The target is a Streptomyces protein of the SMI1/KNR4 family, or possibly one domain of it.

Target sequence: MASSQLPPGWTLEEIRRVSGDREARPLHTARVVTGWPVQSGRLRPEIVLGFHDLCLVKAVNDEDWYMGSLNDDGSVTCWSVYGNFYDALRGL

Its site combined aromatic and aliphatic surface (W36, F51, L54, W79, L92), acidic loops (D21, E23, D53) and polar strand residues (S69, N71, T77, S80, Y82). The 77-residue minibinder faced it with two helices.

Starting design: NELDDEDIERQFKMLAAYVRKARRRVRILESQGASPEIIQTAKQHFRQAVRRFQNFLEMVKERRRRRRRRDDDDDDD

In silico complex, binder last:
Amino acid sequence: MASSQLPPGWTLEEIRRVSGDREARPLHTARVVTGWPVQSGRLRPEIVLGFHDLCLVKAVNDEDWYMGSLNDDGSVTCWSVYGNFYDALRGL
Amino acid sequence: NELDDEDIERQFKMLAAYVRKARRRVRILESQGASPEIIQTAKQHFRQAVRRFQNFLEMVKERRRRRRRRDDDDDDD
């Protein structure tokens, strides 16, 4: 069963409006997500949102939001960090 | 001069910023109601920027592997 969640208090319409991506959508969390370059370890995704070829990721036990690119094999490589979701959406 | 760690960090920042800039251009064109052809061209440029950045990240990972050469035969953590 795929897990597709939105951040608490946000609707998909709001996410699309703030990000400016009319095709923004939640993605399944059953995918490999890695941090780069600060941490080469694996993140445990709780929420994954897709914005064309970019992703925002909320990881388990982590207060930050990560931005990364969606690879052709479905994995995500994260390379930016934001302290809250609104800032991450504005950074897109 | 060769790419050292400072040059790699600088290029990382530039490529990441370029990816976001290319994405913003798609966003702006869509909000302005640009023609589908113009939007699709911008999306292609954005995808190319992402691929270039991914290739750069892979090159850095490969260079680190060659310089350090680490055994990976018994590490579960």

All structures and binding effects here are model predictions, not experimental findings.

In trial 1, the sequence containing F12L, R20N, R27Y and K43R was predicted to bind far more loosely than the start. Binder F12 had rested against target W36, P37 and W79, while the other three reached target M67, S19 and E23, respectively. The variant could not be placed reliably, leaving the cause open.

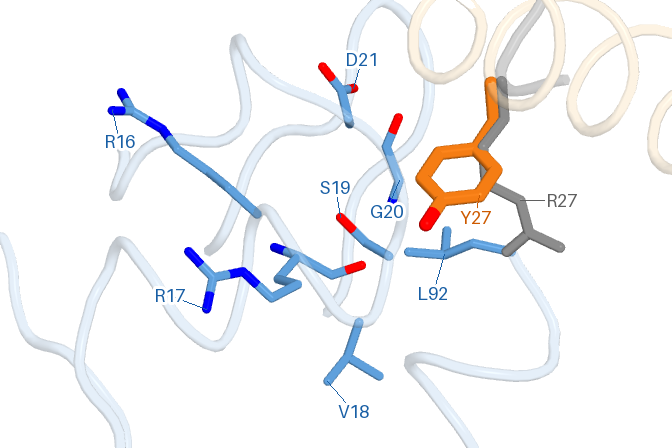
R27Y overlaid on the earlier pose near target S19, G20 and D21, with the old side chain gray, the new one orange and target residues blue. These views use one predicted model apiece and draw its polar contacts as dashes; the description keeps to bonds found in a majority of the models.

Trial 2 made R23Y, R27L and L57I. Next to the start, this variant bound far better in the model and became the best design so far. Binder R23 had formed a salt bridge with target D21. Tyrosine hydrogen-bonded to D21 instead, kept contact with target L54 and L92, and added F51 and H52. Binder L27 leaned on target D21, and I57 on W36. A ring tipped with a hydroxyl plausibly suited this partly greasy, partly acidic patch, though its contribution was not isolated.

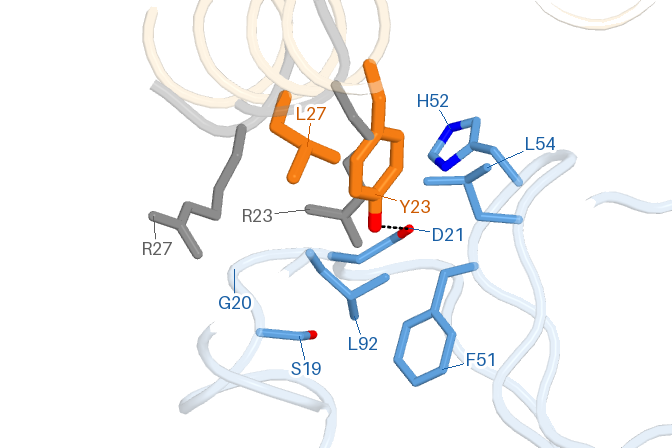
R23Y and R27L with target D21, F51, H52, L54 and L92.

Trial 3 combined F12Y, F46Q, V60K and R64E, and the predicted grip loosened sharply. Binder F46 had covered target D53 and L54, and V60 had touched W36. Making both polar may have cost hydrophobic contact, but no dependable pose emerged to show it.

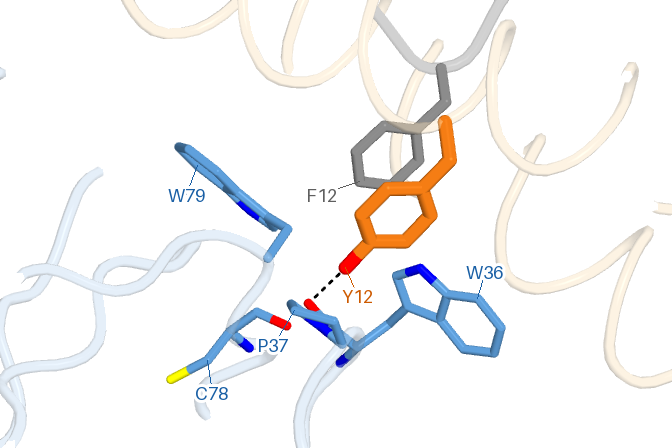
F12Y with target W36, P37 and W79.

After F46L, R51Q, Q54L and K61E in trial 4, the modelled interface was plausibly as stable as before, and the variant was not kept. Binder position 51 lost its salt bridge to target D72, and L46 only grazed the target. Binder L54 traded hydrogen bonds to target S69 and N71 for nonpolar contact with S69 and T77, while E61 hydrogen-bonded to W36. Gains and losses may have cancelled.

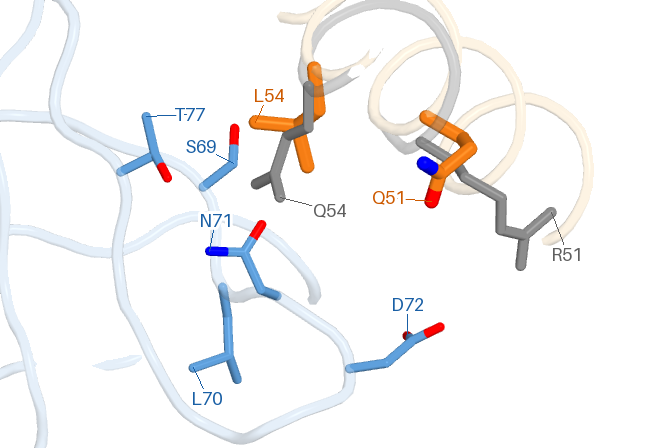
Q54L and R51Q with target S69, N71, D72 and T77.

With R20N, E30D, I57R and R64Y in trial 5, predicted binding was much poorer. Binder R20 had hydrogen-bonded to target S80 and Y82, E30 to H52, and I57 had lain against W36. The new pose was uncertain, but shorter polar side chains may have fallen out of reach.

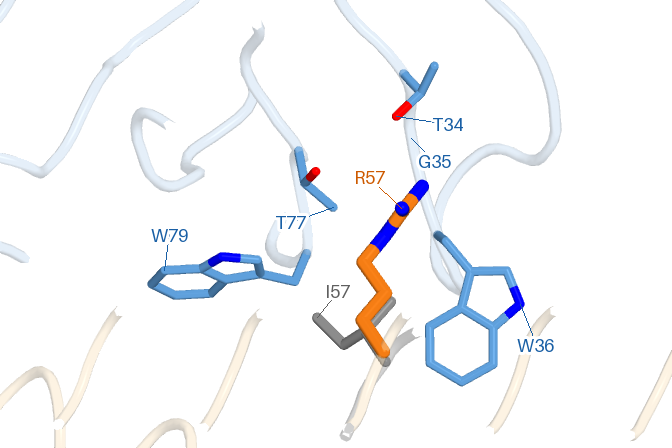
I57R overlaid on the earlier pose near target W36 and W79.

Trial 6, with F46Y, V50A and R51D, had a far lower computed affinity than the best design so far. It yielded no trustworthy placement. Binder R51 had paired with target D72, so aspartate there may have turned attraction into repulsion.

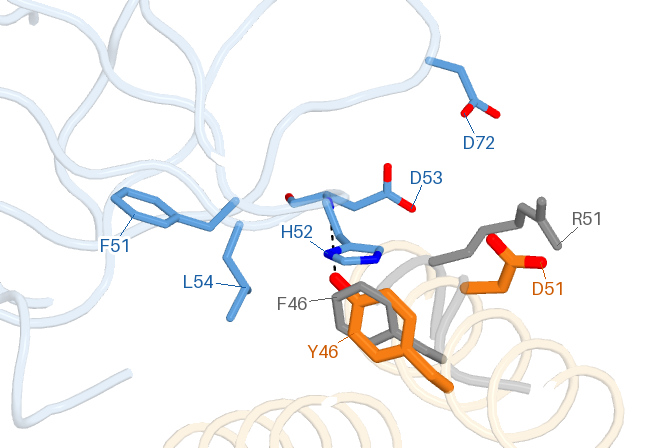
F46Y and R51D with target D53, L54 and D72.

The sequence containing F12P, Y23K, F46I and V50I, in trial 7, was predicted to bind much more loosely. It removed the binder's rings from target W79, F51 and L54, and put a proline into the first helix. Either could have hurt, and the pose was too uncertain to tell.

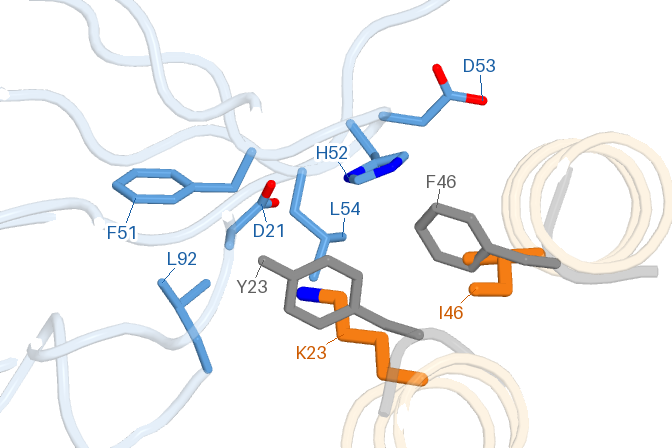
Y23K and F46I overlaid on the earlier pose near target D21, F51, D53 and L54.

Trial 8 made A16K alone. Next to the best design so far, it was predicted to bind better and was carried forward. Alanine had no lasting contact in that design, whereas lysine lay along target W79 and hydrogen-bonded to S80. Binder R20 also gained a hydrogen bond to the backbone of target L92. Lysine probably fitted because its methylene chain could cover the indole while its amine reached a polar partner.

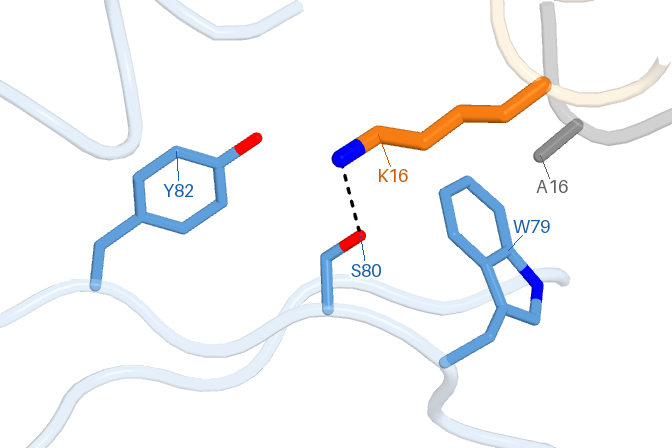
A16K with target W79, S80 and Y82.

Trial 9 brought R24K, F46Y, R47K and I57L, and the modelled grip loosened greatly. Binder position 24 kept its hydrogen bond to the backbone of target L92 but lost the one to R90, and binder R20 lost its bond to G91. Yet binder Y46 gained a bond to the backbone of target L54, K47 formed a salt bridge with D53, and L57 retained W36 and W79. The contacts did not clearly explain so large a drop.

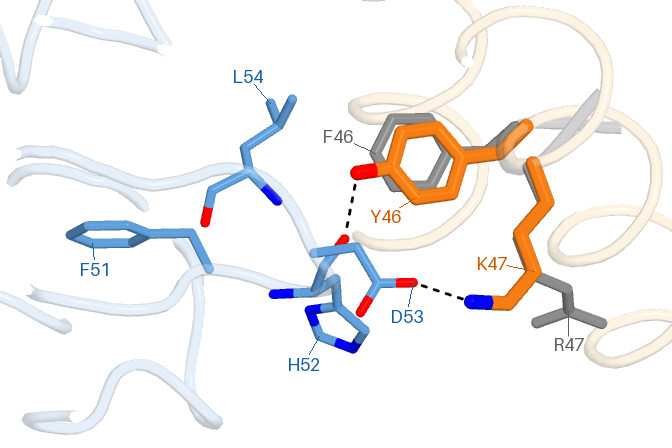
F46Y and R47K with target H52, D53 and L54.

After K16I, R51Q, F53L and Q54L in trial 10, the predicted interface was plausibly far less stable, with no reliable pose. Binder K16 and F53 had both contacted target W79. Since R51Q and Q54L had been tolerated in trial 4, suspicion fell on the replacements around that tryptophan.

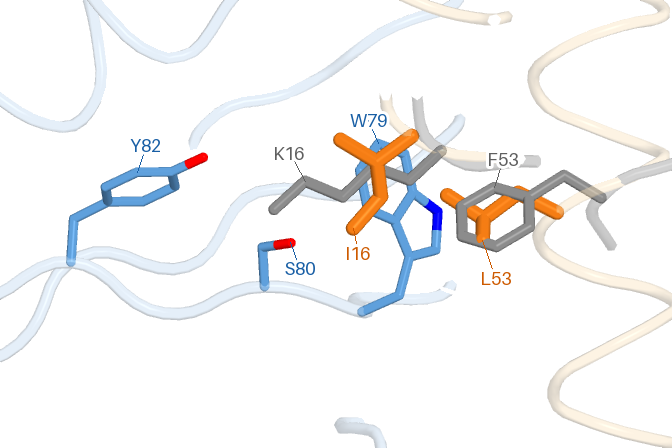
K16I and F53L overlaid on the earlier pose near target W79, S80 and Y82.

With F12Y, R24D, F53L and R68S in trial 11, binding was expected to be much poorer. Binder Y12 and L53 still touched target W79, and Y12 added a hydrogen bond to its backbone. However, D24 lost the arginine's bonds to the backbone of target R90 and L92. A short, acidic side chain cannot donate to carbonyls, which may explain part of the loss.

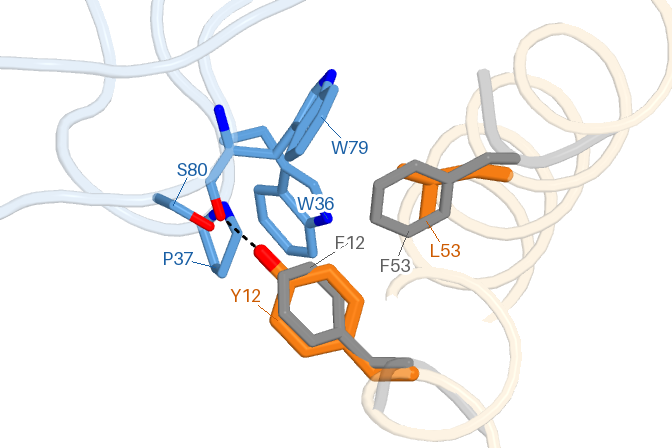
F12Y and F53L with target W36, P37 and W79.

Trial 12, with R10I, F12A and I38L, had a similar computed affinity and was not kept. Binder positions 10 and 38 made no steady target contact before or after. Binder A12 touched target W36 rather than W79, while K16 gained a bond to the W79 backbone and R20 lost hold of L92. The ring at position 12 thus appeared dispensable here.

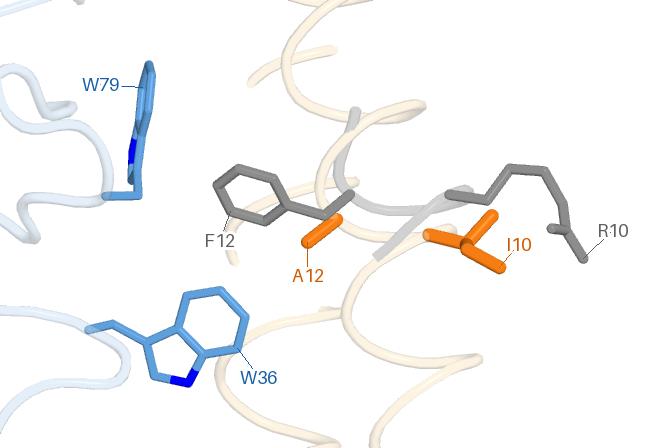
F12A and R10I with target W36 and W79.

In trial 13, the sequence containing L27H, F53E, K61G and R64A was predicted to bind far more loosely. Binder L27 had touched target G20 and D21, F53 had met W79, and K61 had met W36. No convincing pose resulted, but stripping cover from both tryptophans and putting glycine in a helix were plausible costs.

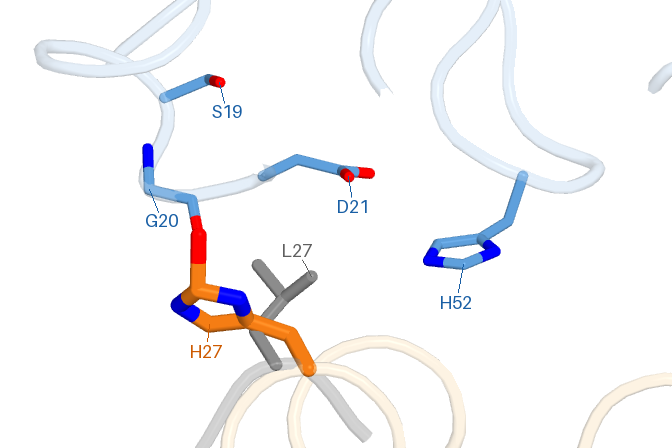
L27H with target G20, D21 and H52.

Trial 14 made K16M, Y23A, K43A and R64K. Next to the best design so far, it bound far worse in the model, and its placement was unresolved. The replacements removed the amine bonded to target S80, the ring against target F51 and the charge paired with target E23, so no single loss could be blamed.

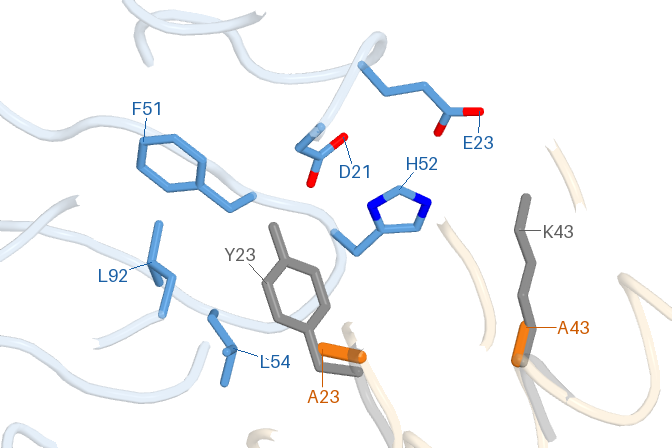
Y23A and K43A overlaid on the earlier pose near target D21, E23, F51 and L54.

With K16T, Y23D and E30Q in trial 15, the predicted grip loosened drastically. Threonine was probably too short to copy binder K16's contacts, and aspartate replaced the ring with a negative charge where target D21 had been its partner. Without a credible pose, both explanations remained inferences.

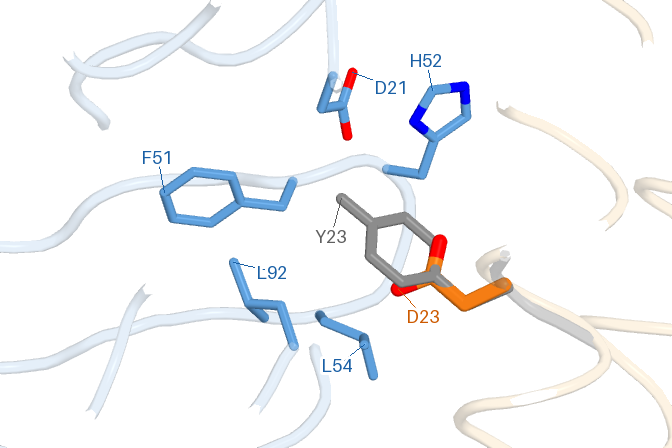
Y23D overlaid on the earlier pose near target D21, F51 and L54.

After R64W alone in trial 16, the modelled interface was plausibly as stable as before, and the replacement was dropped. Binder R64 had only brushed target W36, and tryptophan found no steady partner, suggesting that this position contributed little.

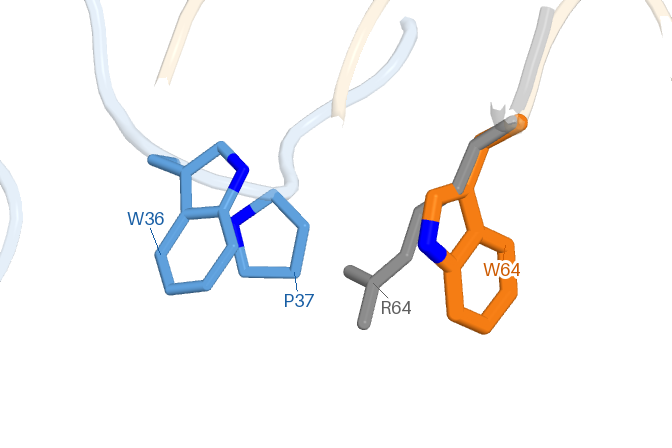
R64W with target W36 and P37.

With I8V, R47K, V50I and Q54L in trial 17, binding was predicted to be better, and all four were carried forward. Binder K47 formed a salt bridge with target D53, and I50 settled against D53 and S69, where valine had made only glancing contact. Binder L54 exchanged hydrogen bonds to target S69 and N71 for contact with T77, K16 gained a bond to Y82, and V8 stayed clear of the target. A closer fit of the second helix probably helped, although K47, I50 and L54 had each appeared earlier in combinations that brought no gain.

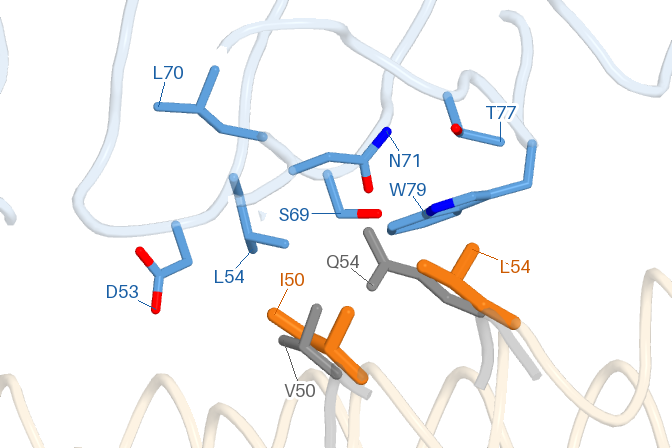
Q54L and V50I with target D53, S69, N71 and T77.

Trial 18, with I50L, F53W and V60M, had a lower computed affinity. Binder L50 kept target S69 but lost D53, while binder W53 and M60 retained target W79 and W36, respectively. Elsewhere, binder F12 lost target W79, K16 lost Y82 and R20 lost G91. The bulkier side chains may have nudged the first helix away.

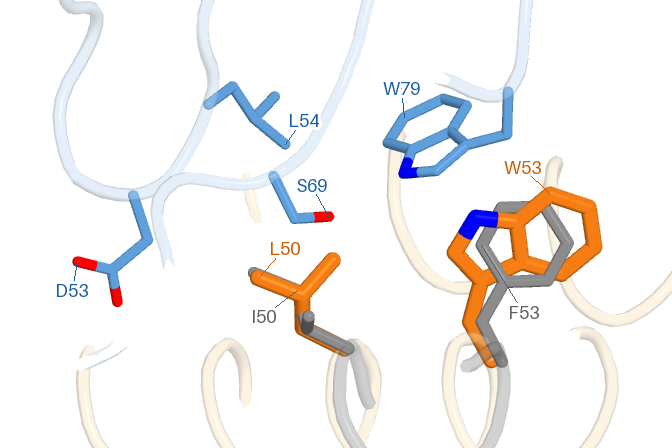
I50L and F53W with target D53, S69 and W79.

The best design overall came from trial 17 and carried I8V, A16K, R23Y, R27L, R47K, V50I, Q54L and L57I. It had a confidently modelled interface and was predicted to bind far better than the start.

Final design: NELDDEDVERQFKMLKAYVRKAYRRVLILESQGASPEIIQTAKQHFKQAIRRFLNFIEMVKERRRRRRRRDDDDDDD

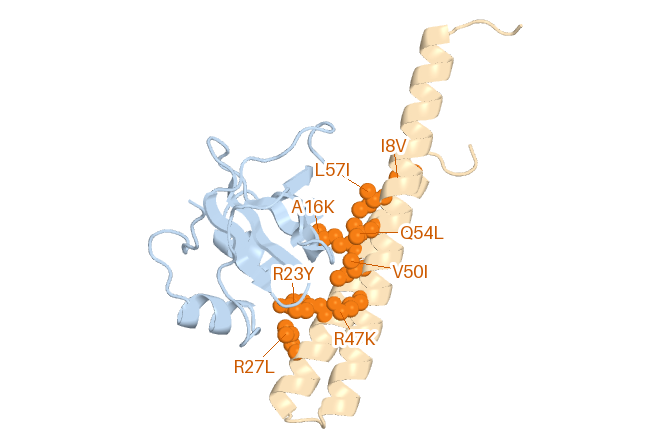
The final complex, with the target pale blue, the binder pale orange and side chains that differ from the start as orange spheres.

On the binder's first helix, the predictions favor tyrosine at 23, covering target F51, H52, L54 and L92 while hydrogen-bonding to D21, with leucine nearby at 27. They favor lysine at 16, spanning target W79 to reach S80 and Y82, which was the only gain traced to a single replacement. Long hydrogen-bond donors at binder positions 20 and 24, both arginine here, suit the backbone at the target's C-terminal end.

On the second helix, the predictions favor lysine at 47 against target D53 and a hydrophobic face of binder F46, I50, F53, L54, I57 and V60, running from target D53 and L54 to W79 and W36. Binder position 12 tolerated alanine, and extra bulk at 64 added nothing.

The predictions argue against losing the ring at binder position 23, putting acids near target D21 or the C-terminal backbone, and charging or enlarging the hydrophobic face further. Those warnings rest on combined replacements, so they are less certain for any one position.